Fitting an antibody to a cold shock domain protein

A surface that mixes aromatic rings with charged and polar groups poses a difficult chemical problem. Covering the rings sheds water favorably, but covering a charge is costly unless the binder replaces the water with a suitable partner. The target here, a cold shock domain-containing protein from Gammaproteobacteria, presents such a surface to an antibody Fv. All structures and changes in binding described here are computed, and none has been measured.

Target sequence: MQRGDEYQPSDNLGGGEKTGSISDMVYSKGYGFIYSPGFDDNIFFHASGVEDNLFNDLHEGMDVCFSVERGNRGLVATGVKKV

Starting design: VH: QVQLVQSGAEVRKPGASVKVSCKASGDTFSKSDFSWVRQAPGQGLEWMGSIYTFIGLIAYAQKFQGRVTITADESTSTAYMELSSLRSEDTAIYYCARSTFRESDFESWGKGTLVTVSS VL: DIQMTQSPSTLSASIGDRVTITCRASEGIKDELAWYQQKPGKAPKLLIYKGSKLDSGAPSRFSGSGSGTDFTLTISSLQPDDFATYYCQQEWLLRSTFGGGTKLEIK

Residues are numbered sequentially along each chain, without an antibody numbering scheme. In the starting model, target Lys29 forms a salt bridge with heavy-chain Asp33, rests against heavy-chain Tyr52 and hydrogen bonds with CDR-H3. Heavy-chain Phe54, Ile55 and Phe101 cover the target's aromatic patch of Tyr31, Phe33 and Phe44, while the light chain gathers around target Tyr27 and Ser28. Each trial is made from, and compared with, the best design so far, called the current lead.

Trial 1 combines heavy-chain p.Arg102Lys with light-chain p.Glu91Tyr, and predicted binding is essentially unchanged. In CDR-H3, lysine keeps arginine's salt bridge to target Asp24 and adds packing against that residue and target Phe33. In CDR-L3, glutamate lies against target Ser28 and Lys29, whereas tyrosine only grazes the serine. Gains and losses may cancel, and the starting design remains the current lead.

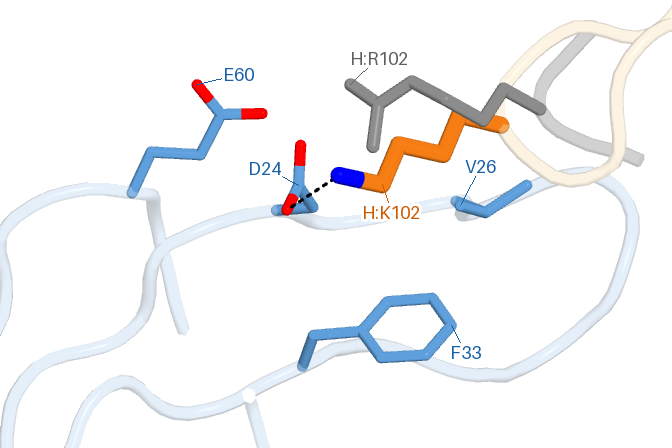
Heavy-chain p.Arg102Lys is shown near target Asp24 and Phe33, with the old side chain gray, the new one orange and target residues blue. Dashes in these pictures mark polar contacts in a single prediction; the discussion ignores those that don't recur across predictions.

In trial 2, heavy-chain p.Asp33Trp and light-chain p.Glu91Asn are predicted to be damaging and are dropped. Both original acids contact target Lys29, the CDR-H1 aspartate through a salt bridge. The variant cannot be placed reliably, so its contacts are unknown, but removing two negative charges beside a lysine while adding a bulky ring is a plausible cause.

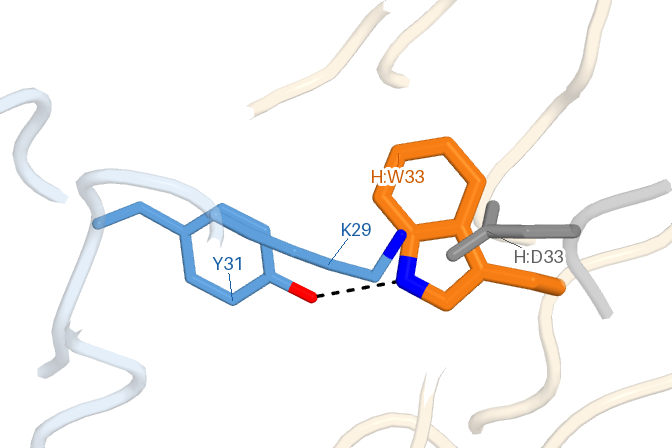
Heavy-chain p.Asp33Trp is shown with target Lys29 and Tyr31.

Heavy-chain p.Gly56Leu and light-chain p.Leu93Ile, in trial 3, are predicted to be tolerated but do not displace the current lead. The new CDR-H2 leucine, like the glycine, only skirts the target around Arg73. Light-chain residue 93 keeps its backbone-to-backbone hydrogen bond with target Ser28, which either amino acid can supply.

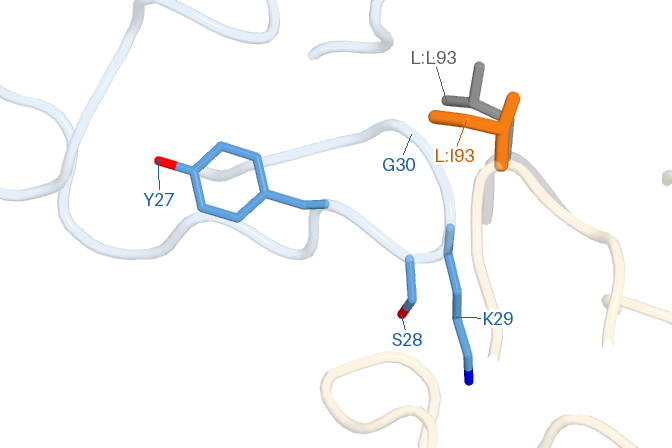
Light-chain p.Leu93Ile appears beside target Tyr27, Ser28 and Lys29.

Trial 4 pairs heavy-chain p.Gly56Ile with heavy-chain p.Phe101Leu and ranks about the same. The isoleucine remains peripheral, near target Arg73. The leucine preserves the backbone hydrogen bond to target Tyr31 but loses the ring's packing on target Phe33. That packing seems dispensable in this setting, though neither mutation is kept.

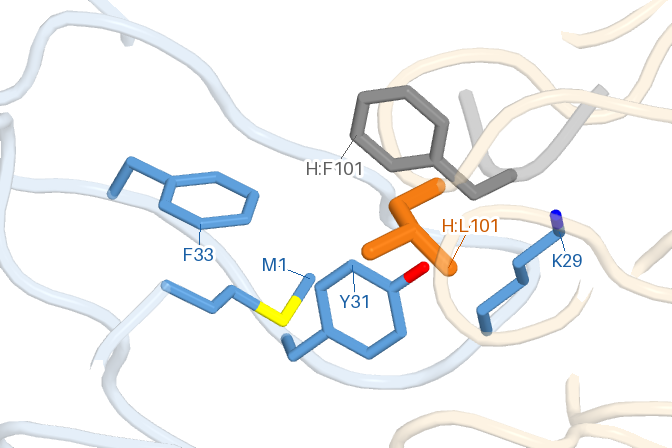
Heavy-chain p.Phe101Leu is drawn with target Lys29, Tyr31 and Phe33.

Trial 5 introduces heavy-chain p.Tyr52Ala, p.Phe54Asn and p.Ser99Gly, and the predicted effect is roughly neutral. Alanine and glycine give up contacts with target Lys29, and asparagine leaves the aromatic patch, keeping only the backbone hydrogen bond to target Arg73. However, target Lys29 gains a salt bridge with light-chain Glu91 and packing from heavy-chain Asp33. This may compensate, although the contacts do not fully explain why so much loss is tolerated. The current lead stands.

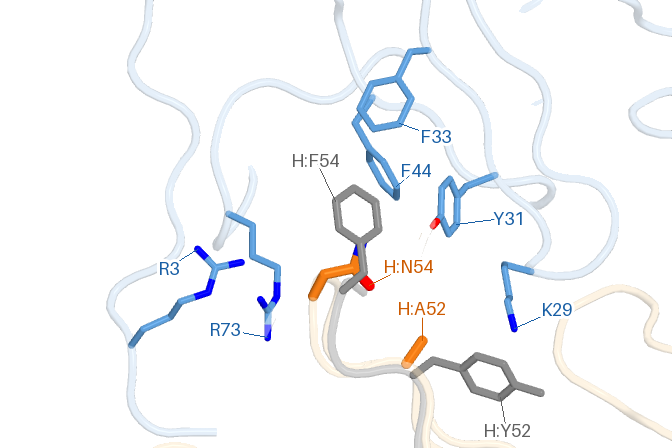
Heavy-chain p.Phe54Asn and p.Tyr52Ala are shown with target Lys29, Tyr31, Phe33, Phe44 and Arg73.

With heavy-chain p.Ser99Asn and p.Phe101Leu, trial 6 ranks worse and is set aside. The original serine hydrogen bonds to target Lys29 and the phenylalanine lies on target Phe33, but no dependable model shows what replaces these contacts. Because the same leucine is tolerated in trial 4, suspicion falls on asparagine or the combination. The position may have room for serine or glycine and little more.

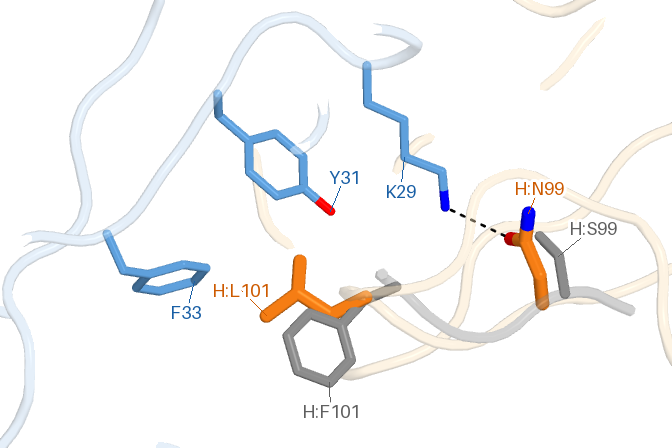
Heavy-chain p.Phe101Leu and p.Ser99Asn appear with target Lys29, Tyr31 and Phe33.

Trial 7 makes heavy-chain p.Ser32Asn and p.Thr53Asn with light-chain p.Trp92Ile, leaving predicted binding about unchanged. Heavy-chain residue 32 has no lasting target contact in either form, and heavy-chain residue 53 loses its backbone hydrogen bond to target Arg73. Where the tryptophan rests on target Tyr27, isoleucine makes only glancing contact. Neither interaction appears essential here, and the current lead is retained.

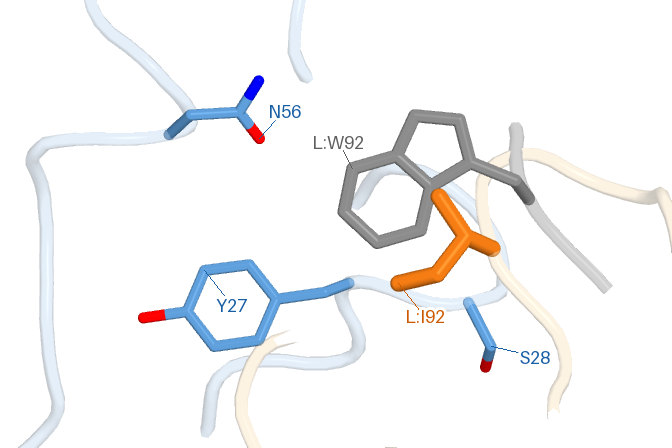
Light-chain p.Trp92Ile is shown beside target Tyr27, Ser28 and Asn56.

In trial 8, heavy-chain p.Phe54Arg, p.Ile55Gly and p.Gly56Tyr are expected to hurt and are discarded. In the current lead, the phenylalanine and isoleucine form a nonpolar CDR-H2 cover over target Tyr31 and Phe44. The variant's placement is uncertain, but a charged side chain followed by glycine is probably a poor substitute on these rings.

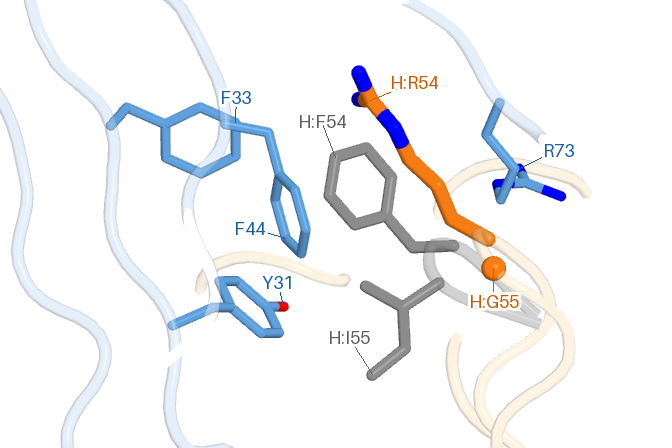
Heavy-chain p.Phe54Arg and p.Ile55Gly are overlaid on the earlier design's pose, with target Tyr31, Phe33, Phe44 and Arg73.

Trial 9 brings together heavy-chain p.Tyr52Phe, p.Arg102Lys and p.Glu103Ser, and predicted binding is improved. Phenylalanine still lies against target Lys29 without the hydroxyl, and serine keeps glutamate's backbone hydrogen bond to that residue. The new lysine again adds packing on target Asp24 and Phe33 while preserving the salt bridge, and light-chain Trp92 gains contact with target Ser28. Closer packing may help, but the lysine brings no net gain in trial 1, so credit belongs to the set. All three mutations enter the current lead.

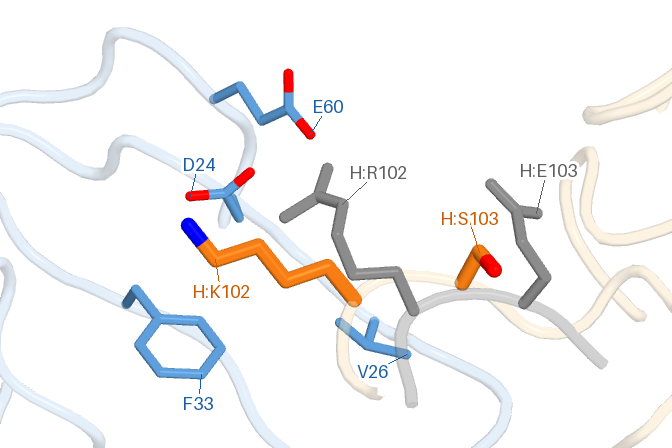
Heavy-chain p.Arg102Lys and p.Glu103Ser are drawn with target Asp24, Val26, Phe33 and Glu60.

Heavy-chain p.Thr53Arg and p.Ser104Gly join light-chain p.Glu91Gln in trial 10, which ranks level with the current lead and is not adopted. Arginine loses threonine's backbone hydrogen bond to target Arg73, and glycine, like serine, just brushes target Ser28 and Lys29. Glutamine exchanges packing on those two residues for a backbone hydrogen bond with target Ser28, in what looks like an even trade overall.

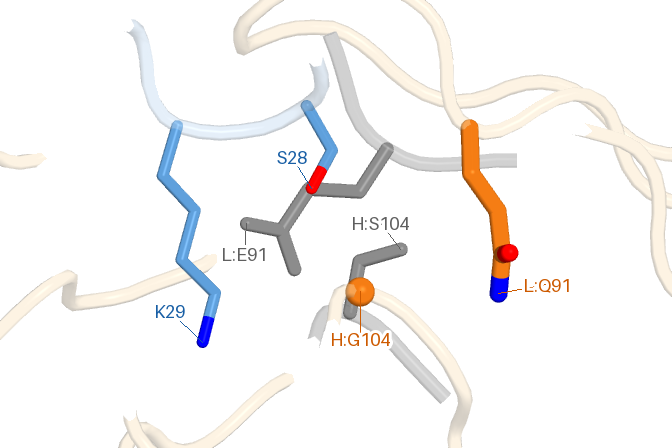
Light-chain p.Glu91Gln and heavy-chain p.Ser104Gly appear with target Ser28 and Lys29.

For trial 11, heavy-chain p.Gly56Gln with light-chain p.Leu93Glu, the predicted effect is positive, and both are carried forward. Glutamine makes no stable target contact, while glutamate loses leucine's backbone hydrogen bond with target Ser28. Nearby, light-chain Trp92 takes over packing on target Asn56 from light-chain Lys30, and light-chain Glu32 loses some contacts. These rearrangements offer no clear explanation for the gain.

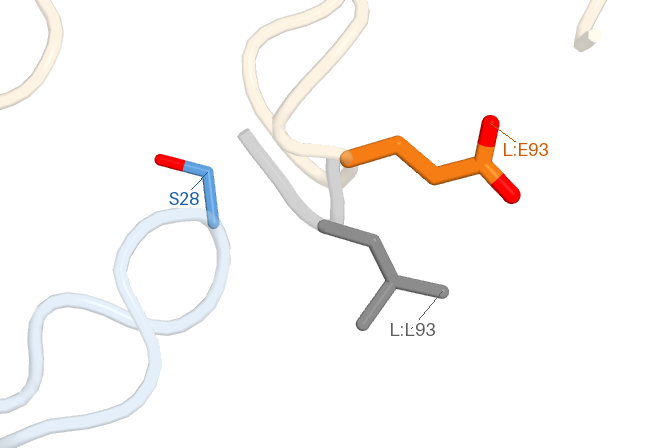
Light-chain p.Leu93Glu is shown near target Ser28, with the old binder superimposed on the new pose.

Trial 12 tests heavy-chain p.Phe52Glu and p.Lys102Asn, and predicted binding is reduced. Glutamate maintains packing on target Lys29 and even adds a hydrogen bond to target Tyr31. The short, neutral asparagine, however, loses both the salt bridge to target Asp24 and the packing on target Asp24 and Phe33. Lysine and arginine probably suit this position through their reach or charge, though a cost from glutamate cannot be excluded. Neither mutation is kept.

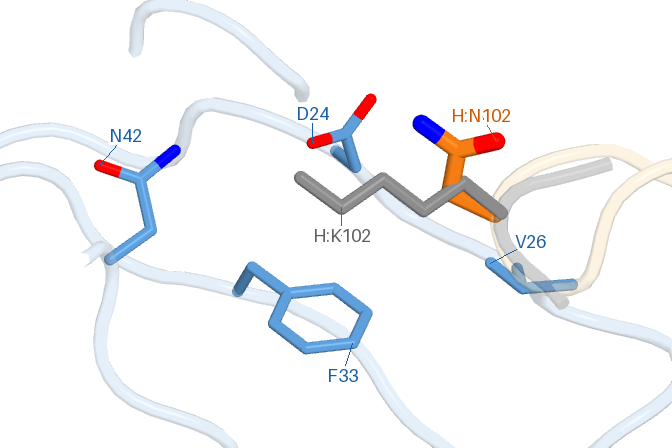
Heavy-chain p.Lys102Asn is drawn with target Asp24, Val26 and Phe33.

Heavy-chain p.Asp33Ser and light-chain p.Glu32Ser, in trial 13, are predicted to be severely damaging and are rejected. They remove the acid that pairs with target Lys29 and a CDR-L1 side chain that lies on target Tyr27. No trustworthy pose emerges. Together with trial 2, this suggests that the salt bridge matters, although neither trial changes the aspartate alone.

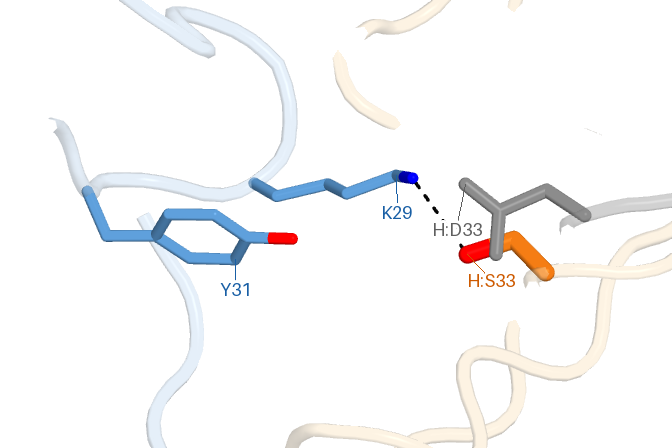
Heavy-chain p.Asp33Ser appears beside target Lys29 and Tyr31.

Trial 14 combines heavy-chain p.Ile55Arg and p.Ser104Val with light-chain p.Leu94Glu and ranks far worse, so the current lead holds. In that lead, the isoleucine covers target Tyr31, the serine now hydrogen bonds to target Ser28, and the leucine is marginal. The new contacts cannot be assigned with confidence. Plausible costs include placing charges at two nonpolar positions and replacing a small hydroxyl side chain with a branched hydrocarbon.

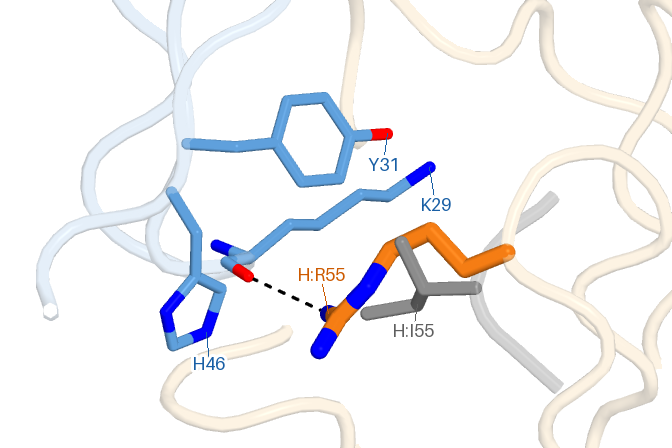
Heavy-chain p.Ile55Arg is shown with target Lys29, Tyr31 and His46.

In trial 15, heavy-chain p.Phe101Tyr and light-chain p.Arg95Pro are predicted to be advantageous and join the current lead. Tyrosine preserves phenylalanine's packing on target Phe33 and backbone hydrogen bond to target Tyr31. Light-chain residue 95 has no persistent target contact before or after. Elsewhere, heavy-chain Ser99 regains its hydrogen bond to target Lys29, and light-chain Lys30 trades packing on target Tyr27 for hydrogen bonds to that residue and the backbone of target Leu58. Proline may act indirectly by restricting CDR-L3, but the two mutations are not separated.

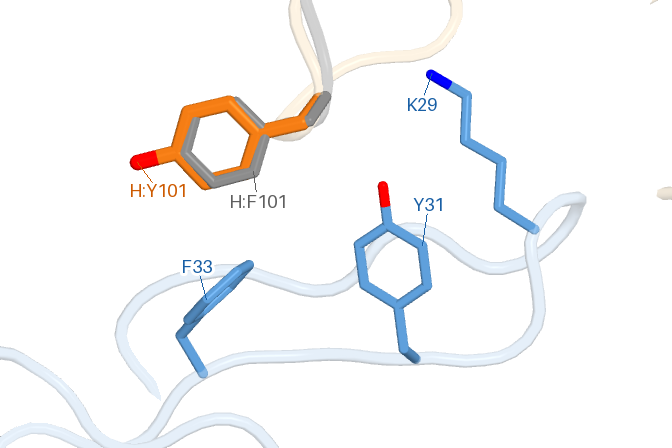
Heavy-chain p.Phe101Tyr is drawn with target Lys29, Tyr31 and Phe33.

Trial 16 makes heavy-chain p.Phe52Gly and p.Phe54Leu with light-chain p.Lys50Phe, and the predicted effect is strongly negative. Glycine abandons target Lys29, leucine fails to cover the aromatic patch, and the CDR-L2 phenylalanine loses lysine's salt bridge to target Glu60. Since trial 5 tolerates losing both heavy-chain rings, their absence alone is an incomplete explanation. The lost charge pair, the particular replacements or the altered background may make the difference. The variant is discarded.

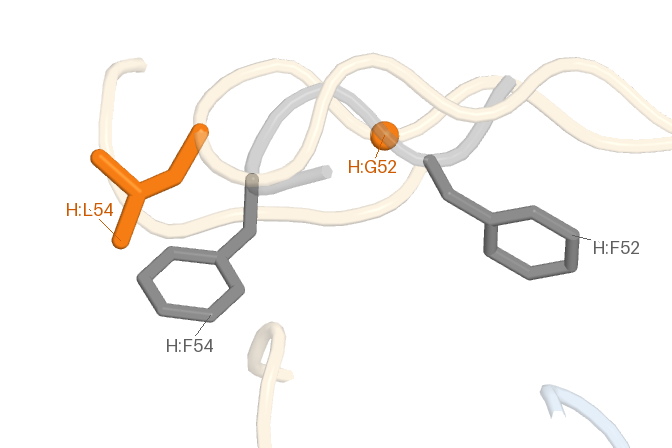
Heavy-chain p.Phe54Leu and p.Phe52Gly are shown with the old binder superimposed on the new pose.

Heavy-chain p.Tyr101Leu and light-chain p.Leu94Ala, in trial 17, are expected to hurt and are not retained. Light-chain residue 94 only grazes target Ser28 in either form. The new heavy-chain leucine keeps the backbone hydrogen bond to target Tyr31, but target Phe33 loses packing from both this position and heavy-chain Phe54. In trial 4 the latter contact survives, which may explain why leucine is tolerated there.

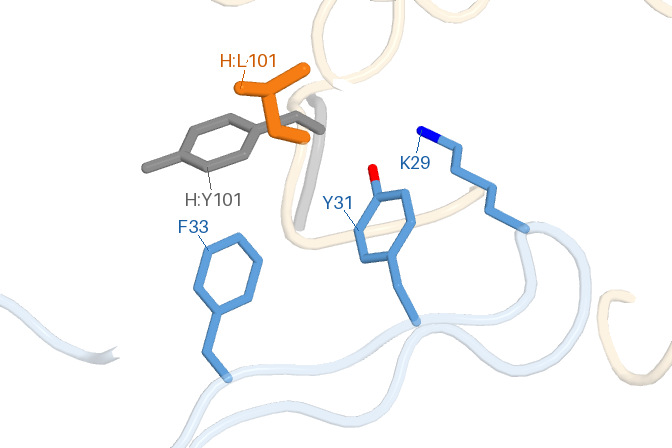
Heavy-chain p.Tyr101Leu appears with target Lys29, Tyr31 and Phe33.

Trial 18 pairs heavy-chain p.Thr100His with light-chain p.Lys53Arg and ranks better, becoming the current lead. Histidine keeps threonine's backbone hydrogen bond to target Lys29. The CDR-L2 arginine just reaches target Glu60, whereas the lysine has no regular contact, and heavy-chain Lys102 loses its salt bridge to target Asp24. Attraction to the target glutamate may contribute, but the contacts do not account well for the improvement.

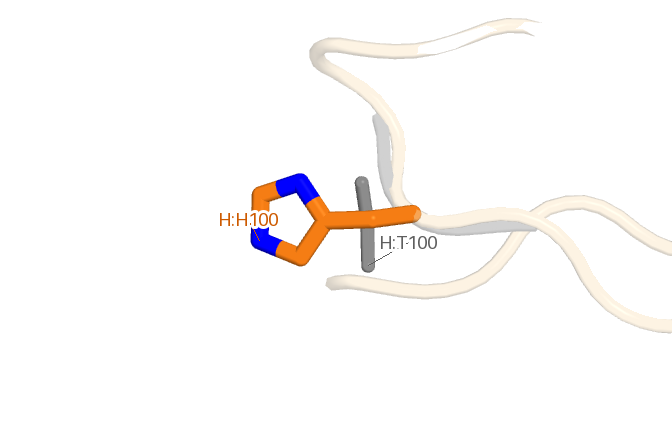
Heavy-chain p.Thr100His is shown in close-up.

This design is the best overall, and its predicted binding is greatly improved over the start, with a confidently modelled interface. It carries heavy-chain p.Tyr52Phe, p.Gly56Gln, p.Thr100His, p.Phe101Tyr, p.Arg102Lys and p.Glu103Ser, and light-chain p.Lys53Arg, p.Leu93Glu and p.Arg95Pro.

Final design: VH: QVQLVQSGAEVRKPGASVKVSCKASGDTFSKSDFSWVRQAPGQGLEWMGSIFTFIQLIAYAQKFQGRVTITADESTSTAYMELSSLRSEDTAIYYCARSHYKSSDFESWGKGTLVTVSS VL: DIQMTQSPSTLSASIGDRVTITCRASEGIKDELAWYQQKPGKAPKLLIYKGSRLDSGAPSRFSGSGSGTDFTLTISSLQPDDFATYYCQQEWELPSTFGGGTKLEIK

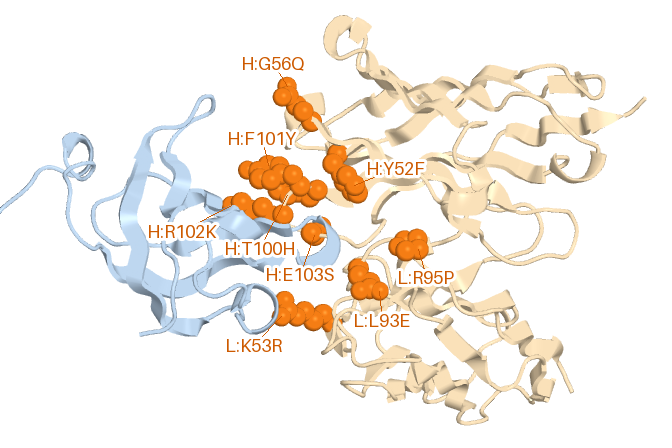
The whole final complex is shown with the target pale blue, the binder pale orange and side chains that differ from the start as orange spheres.

The predictions favor a binder that surrounds target Lys29 with an acid at heavy-chain position 33, phenylalanine at 52, a small residue at 99 and backbone hydrogen bonds from CDR-H3. Over target Tyr31, Phe33 and Phe44, they favor aromatic and nonpolar cover from heavy-chain Phe54, Ile55 and Tyr101. A long basic residue at heavy-chain position 102 suits target Asp24 and Phe33, even without a lasting salt bridge. Heavy-chain Ser104 supplies a small polar partner for target Ser28, light-chain Lys30, Glu32 and Trp92 enclose target Tyr27, and basic CDR-L2 residues face target Glu60.

Because the mutations come in groups, each positional preference is an inference. The predictions argue against removing the acid beside target Lys29, putting arginine into the nonpolar tip of CDR-H2, or stripping several partners from target Phe33 at once. They leave more freedom at the rim and at several positions that meet the target only through the backbone.